User: What is the target, and where does the binder sit on it?

Advisor: The target is a HicB family antitoxin from a Dehalococcoidia toxin-antitoxin system. The site spans a helical surface with both hydrophobic and charged side chains, plus neighboring strands and loops. All complexes here are computer models, and the outcomes are predicted from them rather than measured.

User: Here is the target sequence: MMVTAKNNLEEKIEYYINLPYTMTIKHRPEQGGYYVAGYIELPDLTMTGDTPEEAVRELLNERRDWFKTCLSLGIKIPLPVDTPRYSGEIRVRMPPSLHQTLAQRAASEGVSLNQYMVTGLARAVGLDK

And the starting minibinder: MDFILEIVESELRKFMRAIKKAIEVISSGSSSPRQRAKALEHVETAARFLKRVIEAFIKKLSQ

Computed backbone of the complex, before any changes:
Amino acid sequence: MMVTAKNNLEEKIEYYINLPYTMTIKHRPEQGGYYVAGYIELPDLTMTGDTPEEAVRELLNERRDWFKTCLSLGIKIPLPVDTPRYSGEIRVRMPPSLHQTLAQRAASEGVSLNQYMVTGLARAVGLDK
Amino acid sequence: MDFILEIVESELRKFMRAIKKAIEVISSGSSSPRQRAKALEHVETAARFLKRVIEAFIKKLSQ
Repeated sequence: MMVTAKNNLEEKIEYYINLPYTMTIKHRPEQGGYYVAGYIELPDLTMTGDTPEEAVRELLNERRDWFKTCLSLGIKIPLPVDTPRYSGEIRVRMPPSLHQTLAQRAASEGVSLNQYMVTGLARAVGLDK
Repeated sequence: MDFILEIVESELRKFMRAIKKAIEVISSGSSSPRQRAKALEHVETAARFLKRVIEAFIKKLSQ
């Protein structure tokens, strides 16, 4: 097996991927609205989507390349803020119409709004089999 | 240096794809204001990061 500088770079990328960055989801309400997903600590890494799920998926697909670029060029990557841990709780702002749609779909499937959203987000990050 | 150039070229290609997509969306007769705003924000985000990439590249060339 051949060890290369690329292998060391991949190890560094995995290190940052596994750091406890704080994810954000923001709603842009103008013009019918869309969503922007990012991390508080990484203001230059954001992705958009027509739904929160899409925005998060795009963010997770892009972040590896983003870290690779930063590490390769010596661009400083901020470390996560000194927050104790992932609480499992986040604040999401969304249009009232999306809120209504999510609530209606959750009810039709016999699950809570929270559970419906959690399932959708898990699918977006590849955790839902 | 070839690897560093490859990284910069990749980021430039991402920016060019964002520009091409925005032009396609804006030129379409069927795109919504939302689709246009989203495409333009994507371009702005890509441009902002590309600026940092280029600045870092120039700094490496000066060392």

How do they meet?

Advisor: The binder's first helix lies along the target helix running through Glu62 to Leu73. Its second helix crosses target Tyr34, Thr48 and Asp44, then sets binder Phe49 and Val53 against that same target helix. This design is the initial running best.

User: What does F49W/V53Q do in the first round?

Advisor: It is predicted to be severely damaging. Binder Trp49 keeps the phenylalanine's contacts with target Trp66, Thr69 and Cys70 and adds Ile75. Binder Gln53 meets target Thr69 as well as Leu73, while binder Ile7 loses Leu73. A polar amide may suit that leucine poorly, though the substitutions are not tested separately.

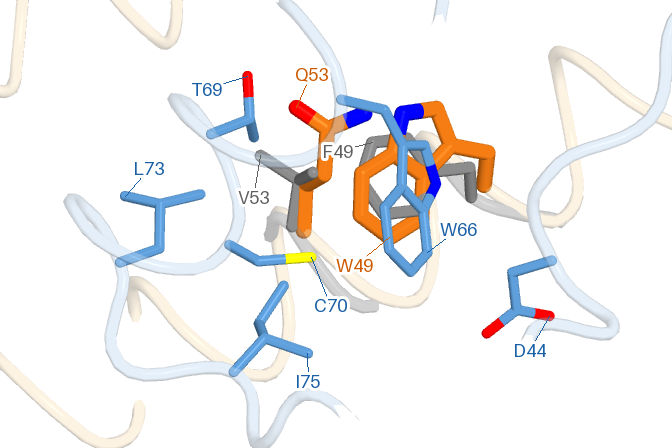
F49W/V53Q near target Trp66, Thr69, Leu73 and Ile75, with old side chains gray, new ones orange and target residues blue. The close-ups each come from a single predicted structure, whose polar contacts are dashed; the text counts only contacts that most of the models share.

User: What about I7M/V53Y?

Advisor: It comes out far behind in the prediction. Binder Ile7 and Val53 originally converge on target Leu73 from different helices. The variant cannot be placed reliably, so its contacts are unknown, and crowding by the tyrosine is only a guess.

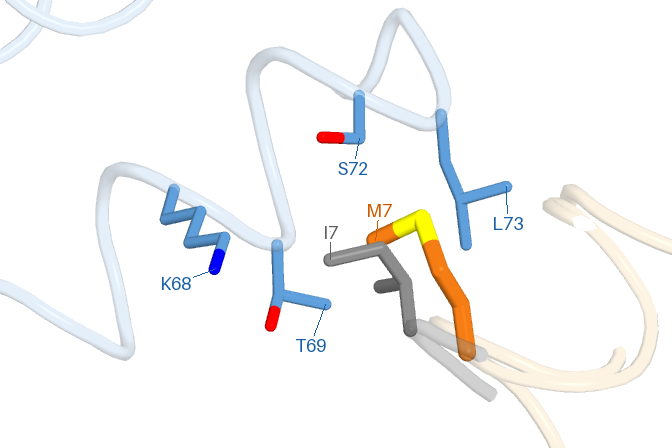
I7M with target Lys68, Thr69, Ser72 and Leu73.

User: And F3D/V53G?

Advisor: This variant is predicted to bind much more weakly. Near the binder's N-terminus, Phe3 rests against target Leu9 and Lys68, whereas Asp3 finds no lasting partner. Binder Gly53 only grazes target Leu73. Glycine removes hydrophobic surface and tends to loosen helices, and either effect could contribute.

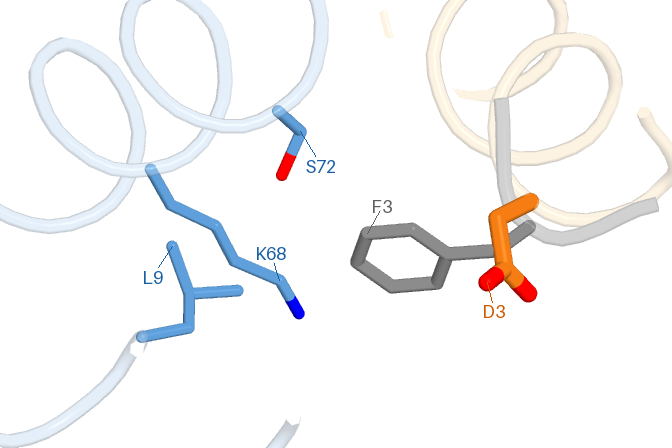
F3D with target Leu9, Lys68 and Ser72.

User: How does R48Y/V53I fare?

Advisor: The modelled interface deteriorates sharply. In the binder's second helix, Arg48 forms a salt bridge with target Asp44, which neutral Tyr48 merely leans against. Binder Ile53 retains target Leu73 and adds Thr69. The cost could come from the lost charge pair, the extra bulk at position 53, or both.

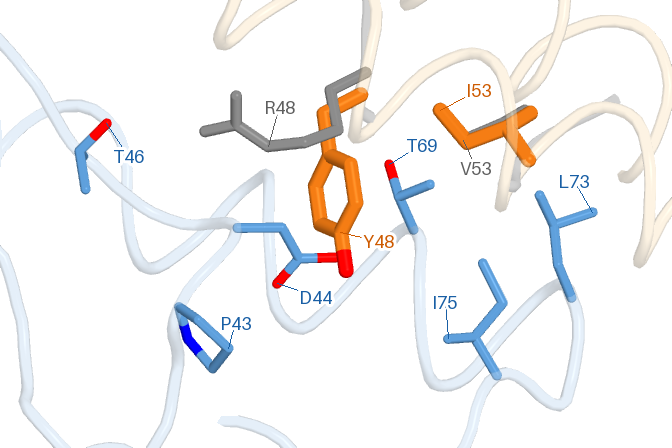
R48Y/V53I with target Asp44, Thr69 and Leu73.

User: What happens with K38D/R48K?

Advisor: It is predicted to be highly damaging. Binder Lys38, in the second helix, pairs with target Asp50. Its replacement hydrogen-bonds to target Thr48 but brings a negative charge close to Asp50, while binder Lys48 scarcely reaches target Asp44. Both changes plausibly worsen the match to this acidic surface.

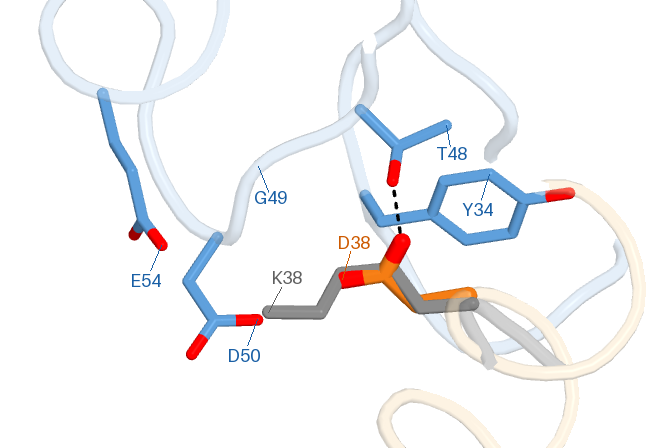
K38D with target Tyr34, Thr48 and Asp50.

User: And F3L/I4N?

Advisor: It comes out behind in the prediction. Binder Leu3 does not maintain the phenylalanine's contacts with target Leu9 and Lys68. Binder Asn4 keeps target Leu73 but loses Ser72, as does binder Ile7. The start of the first helix probably sits less snugly with less hydrophobic surface.

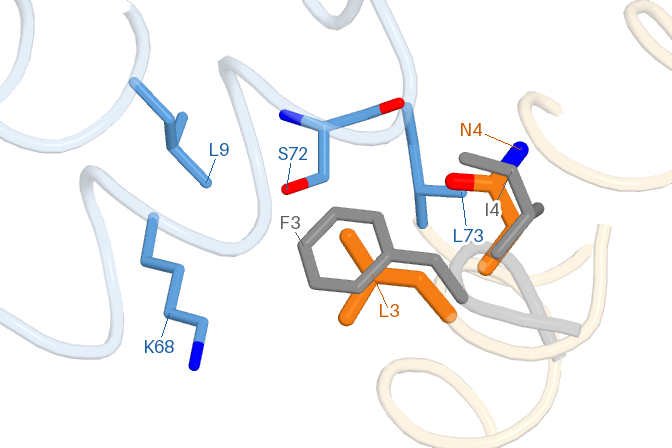
F3L/I4N with target Leu9, Lys68, Ser72 and Leu73.

User: What does F3E/F49W give?

Advisor: It is predicted to be tolerated, with no clear gain, so the starting design remains the running best. Binder Glu3 gives up target Leu9 and Lys68, and binder Ile4 and Thr45 lose contacts too. Binder Trp49 extends the phenylalanine's footprint to target Asp44 and Ile75, perhaps offsetting those losses. This points toward Gln53 as the binder's likelier problem in the first round.

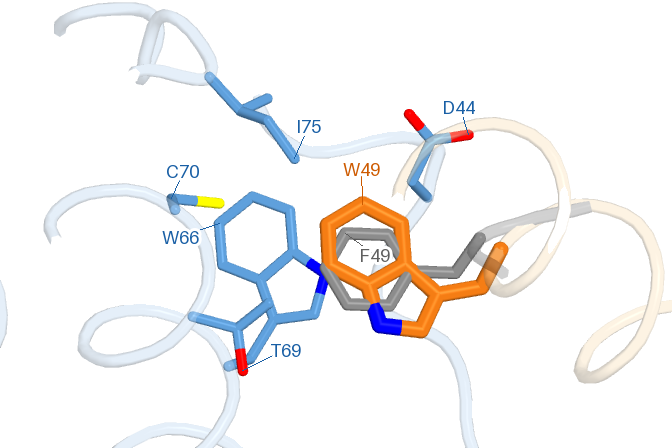
F49W with target Asp44, Trp66, Thr69, Cys70 and Ile75.

User: How about P33Q/H42D?

Advisor: The modelled interface improves, and this becomes the running best. Both positions lie in the binder's second helix. Binder His42 has no steady partner, but Asp42 touches target Thr48 and hydrogen-bonds to it. Binder Gln33, like the proline, only brushes the target loop at Gln31. The new hydrogen bond may outweigh the loss of binder Lys38's salt bridge to target Asp50, although neither substitution is isolated.

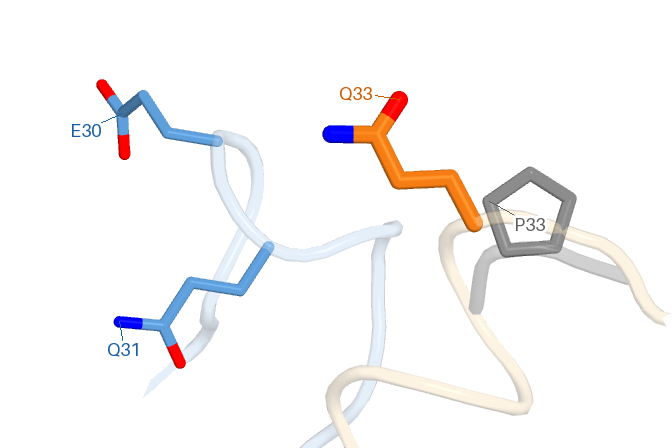
P33Q with target Glu30 and Gln31.

User: On that background, what does E11W/F49W do?

Advisor: It is predicted to bind more tightly, making it the new running best. Binder Glu11, in the first helix, sits near the like charges of target Glu62 and Asp65. Tryptophan there lies against both, reaches target Trp66 and still hydrogen-bonds to Thr69. Binder Trp49 again adds target Asp44 and Ile75. Less repulsion and broader packing may explain the gain, even though binder Arg48 loses its salt bridge and Ile7 loses target Ser72 and Leu73.

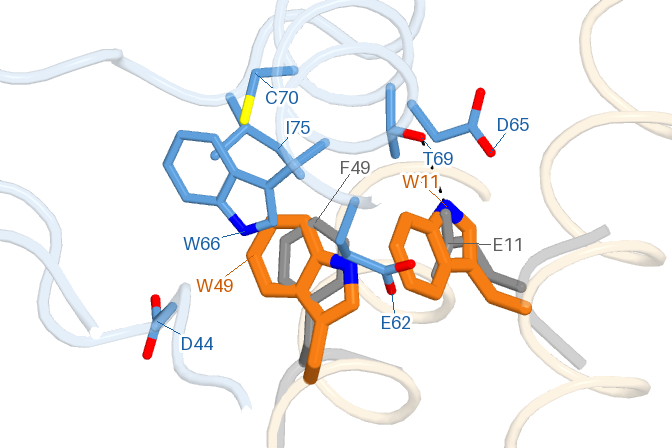
E11W/F49W with target Glu62, Asp65, Trp66, Thr69 and Ile75.

User: And W11R/W49F?

Advisor: It comes out about level in the prediction, so both tryptophans stay. Binder Arg11 trades aromatic packing for salt bridges with target Glu62 and Asp65. Binder Phe49 lets go of target Asp44 and Ile75, while binder Arg48 and Ile7 recover their lost contacts. Charge pairing appears to be another way to cover this acidic patch.

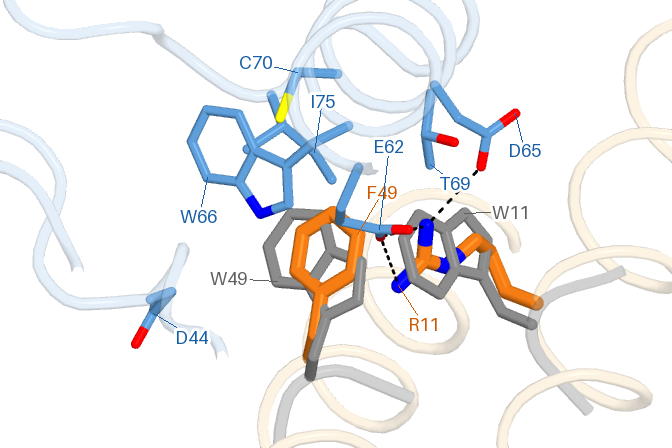
W11R/W49F with target Glu62, Asp65, Trp66 and Thr69.

User: What comes of I7A/R52I?

Advisor: It is predicted to bind far more weakly. Binder Ile7 touches target Thr69, whereas the smaller Ala7 touches Leu73. In the binder's second helix, Ile52 meets target Asp44 and Trp66 but cannot form the arginine's salt bridge to Asp44. Binder Trp49 and Val53 also leave target Thr69, so both packing and charge pairing seem to suffer.

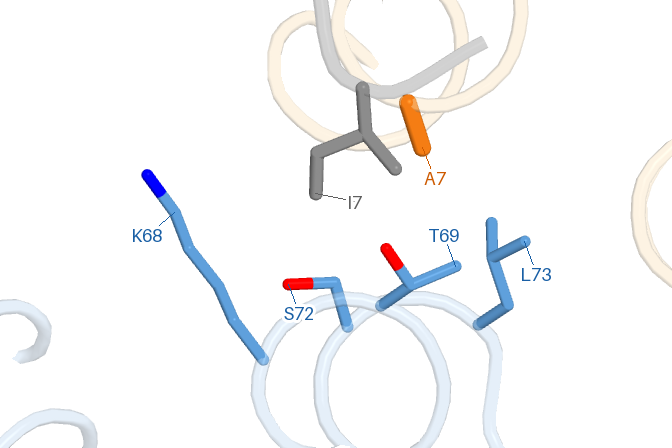
I7A with target Thr69 and Leu73.

User: What about A56Y/K60R?

Advisor: The modelled interface deteriorates greatly. Toward the binder's C-terminus, Ala56 nestles against target Leu73 and Ile75. Tyrosine there hydrogen-bonds to the Leu73 backbone but loses Ile75. Binder Arg60 swaps the lysine's contact with target Leu73 for a faint one with Ser72. Contacts shift along the first helix too, suggesting that the added bulk displaces the binder.

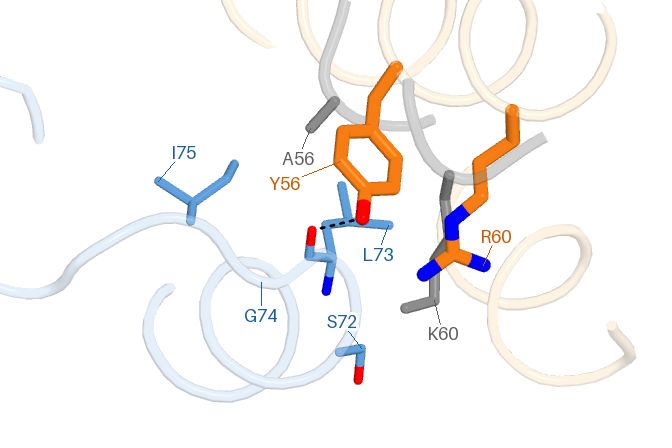
A56Y/K60R with target Ser72, Leu73 and Ile75.

User: How does E41K/K60L turn out?

Advisor: It falls far behind in the prediction. Binder Glu41, in the second helix, forms a salt bridge with target Arg28 and a hydrogen bond with Tyr34. Lysine makes neither, though it still lies against the tyrosine. Binder Leu60 preserves the contact with target Leu73, so the charge reversal is the likelier cause.

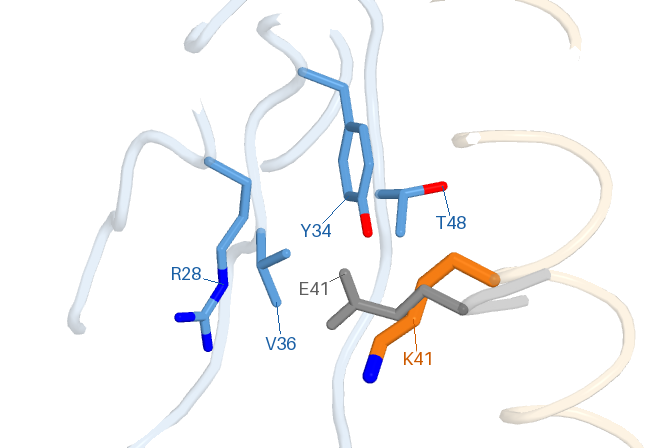
E41K with target Arg28, Tyr34 and Thr48.

User: And I4L/K14R?

Advisor: The pair is predicted to be tolerated, leaving the running best unchanged. Binder Leu4 covers target Ser72 and Leu73 as isoleucine does. Farther along the first helix, binder Arg14 keeps the lysine's salt bridges with target Glu62 and Asp65. Each substitution preserves the local chemistry, which fits the even result.

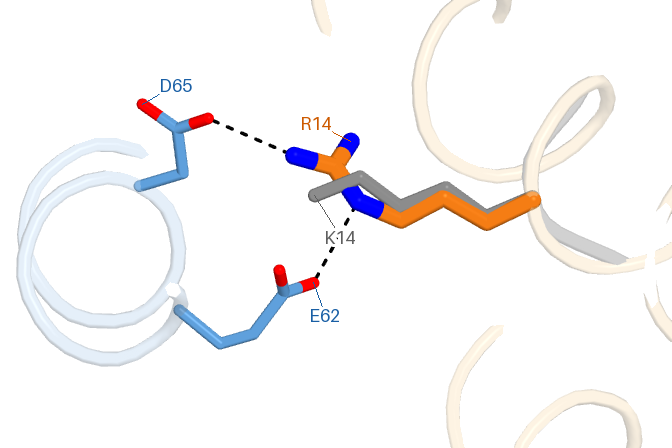
K14R with target Glu62 and Asp65.

User: What does I7L/K14P do?

Advisor: It is predicted to be damaging. Binder Leu7 meets target Lys68 and Ser72 instead of Thr69. Binder Pro14 touches target Glu62 but forfeits the salt bridges to Glu62 and Asp65. Proline also lacks the backbone hydrogen that helices rely on, so it may distort the first helix.

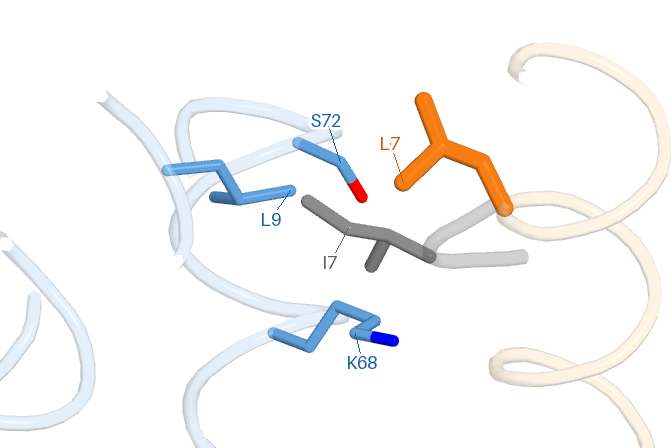
I7L with target Leu9, Lys68 and Ser72, the old binder superimposed on the new pose.

User: How about F3E/K38R?

Advisor: Predicted binding is essentially unchanged, and neither substitution is carried forward. Binder Arg38 keeps the lysine's packing and adds hydrogen bonds to target Thr48 and salt bridges with Asp50 and Glu54. Binder Glu3 only skims target Leu9 and Lys68. The effects may cancel, or exposed salt bridges may simply add little.

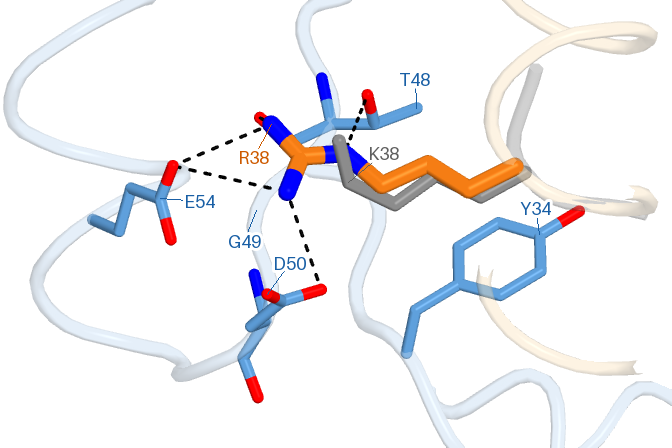
K38R with target Tyr34, Thr48, Asp50 and Glu54.

User: What happens with A56F/F57Y?

Advisor: It is predicted to bind much more weakly. Binder Phe56 still contacts target Leu73 and Ile75, and binder Tyr57 loses only a marginal contact with Leu73. However, binder Trp11 leaves target Glu62 and Asp65, and binder Trp49 leaves target Thr69. As with tyrosine, a large ring at position 56 may unseat the binder elsewhere.

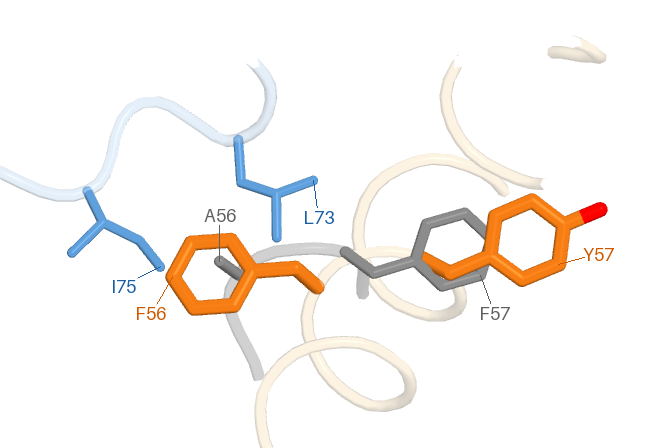
A56F/F57Y with target Leu73 and Ile75.

User: And F3D/R52K?

Advisor: It is predicted to be tolerated, without displacing the running best. Binder Lys52 maintains the arginine's salt bridge with target Asp44, while binder Asp3 again loses target Leu9 and Lys68. This suggests that V53G drives the earlier F3D/V53G result, although the backgrounds differ.

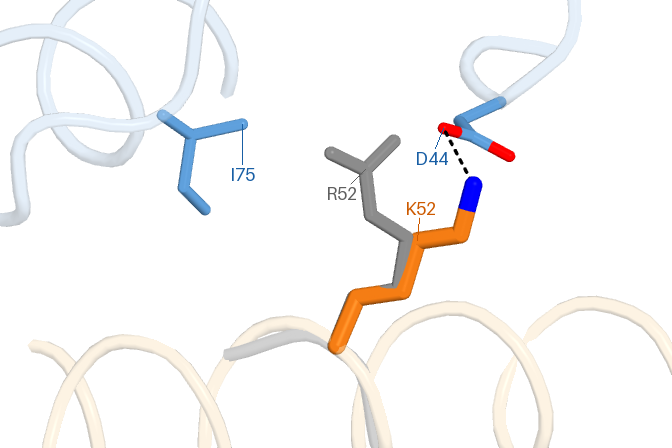
R52K with target Asp44 and Ile75.

User: Which design is best overall?

Advisor: The one carrying E11W/P33Q/H42D/F49W, which comes out ahead of the start in the prediction and has a confidently modelled interface.

Its sequence is: MDFILEIVESWLRKFMRAIKKAIEVISSGSSSQRQRAKALEDVETAARWLKRVIEAFIKKLSQ

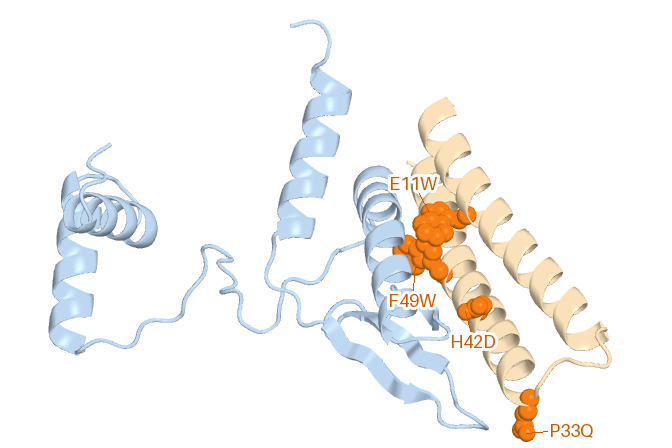
The whole final complex, with the target pale blue, the binder pale orange and the substituted side chains as orange spheres.

User: What does this target want from a binder?

Advisor: Because the substitutions come in pairs, preferences at single positions are inferences. The predictions favor a hydrophobic center over target Trp66, Thr69, Leu73 and Ile75. On the binder, that means an aromatic ring at 49, isoleucine or leucine at 4, isoleucine at 7, valine at 53 and a small alanine at 56. Position 11 does comparably well as tryptophan alongside Trp49 or as arginine alongside Phe49. Position 3 can often give up its ring.

Around that center, the predictions favor complementary polar groups: positive binder residues at 14 for target Glu62 and Asp65, at 52 for target Asp44, and at 38 near target Asp50. They also favor binder Glu41 facing target Arg28 and Tyr34, and binder Asp42, introduced with Gln33, facing target Thr48.

They disfavor reversing the binder's charges at 38 or 41, removing the charge at 52, and placing proline at 14 or large rings at 56. Every variant that replaces binder Ile7, Arg48 or Val53 is also predicted to bind more weakly, even when the replacement is chemically similar.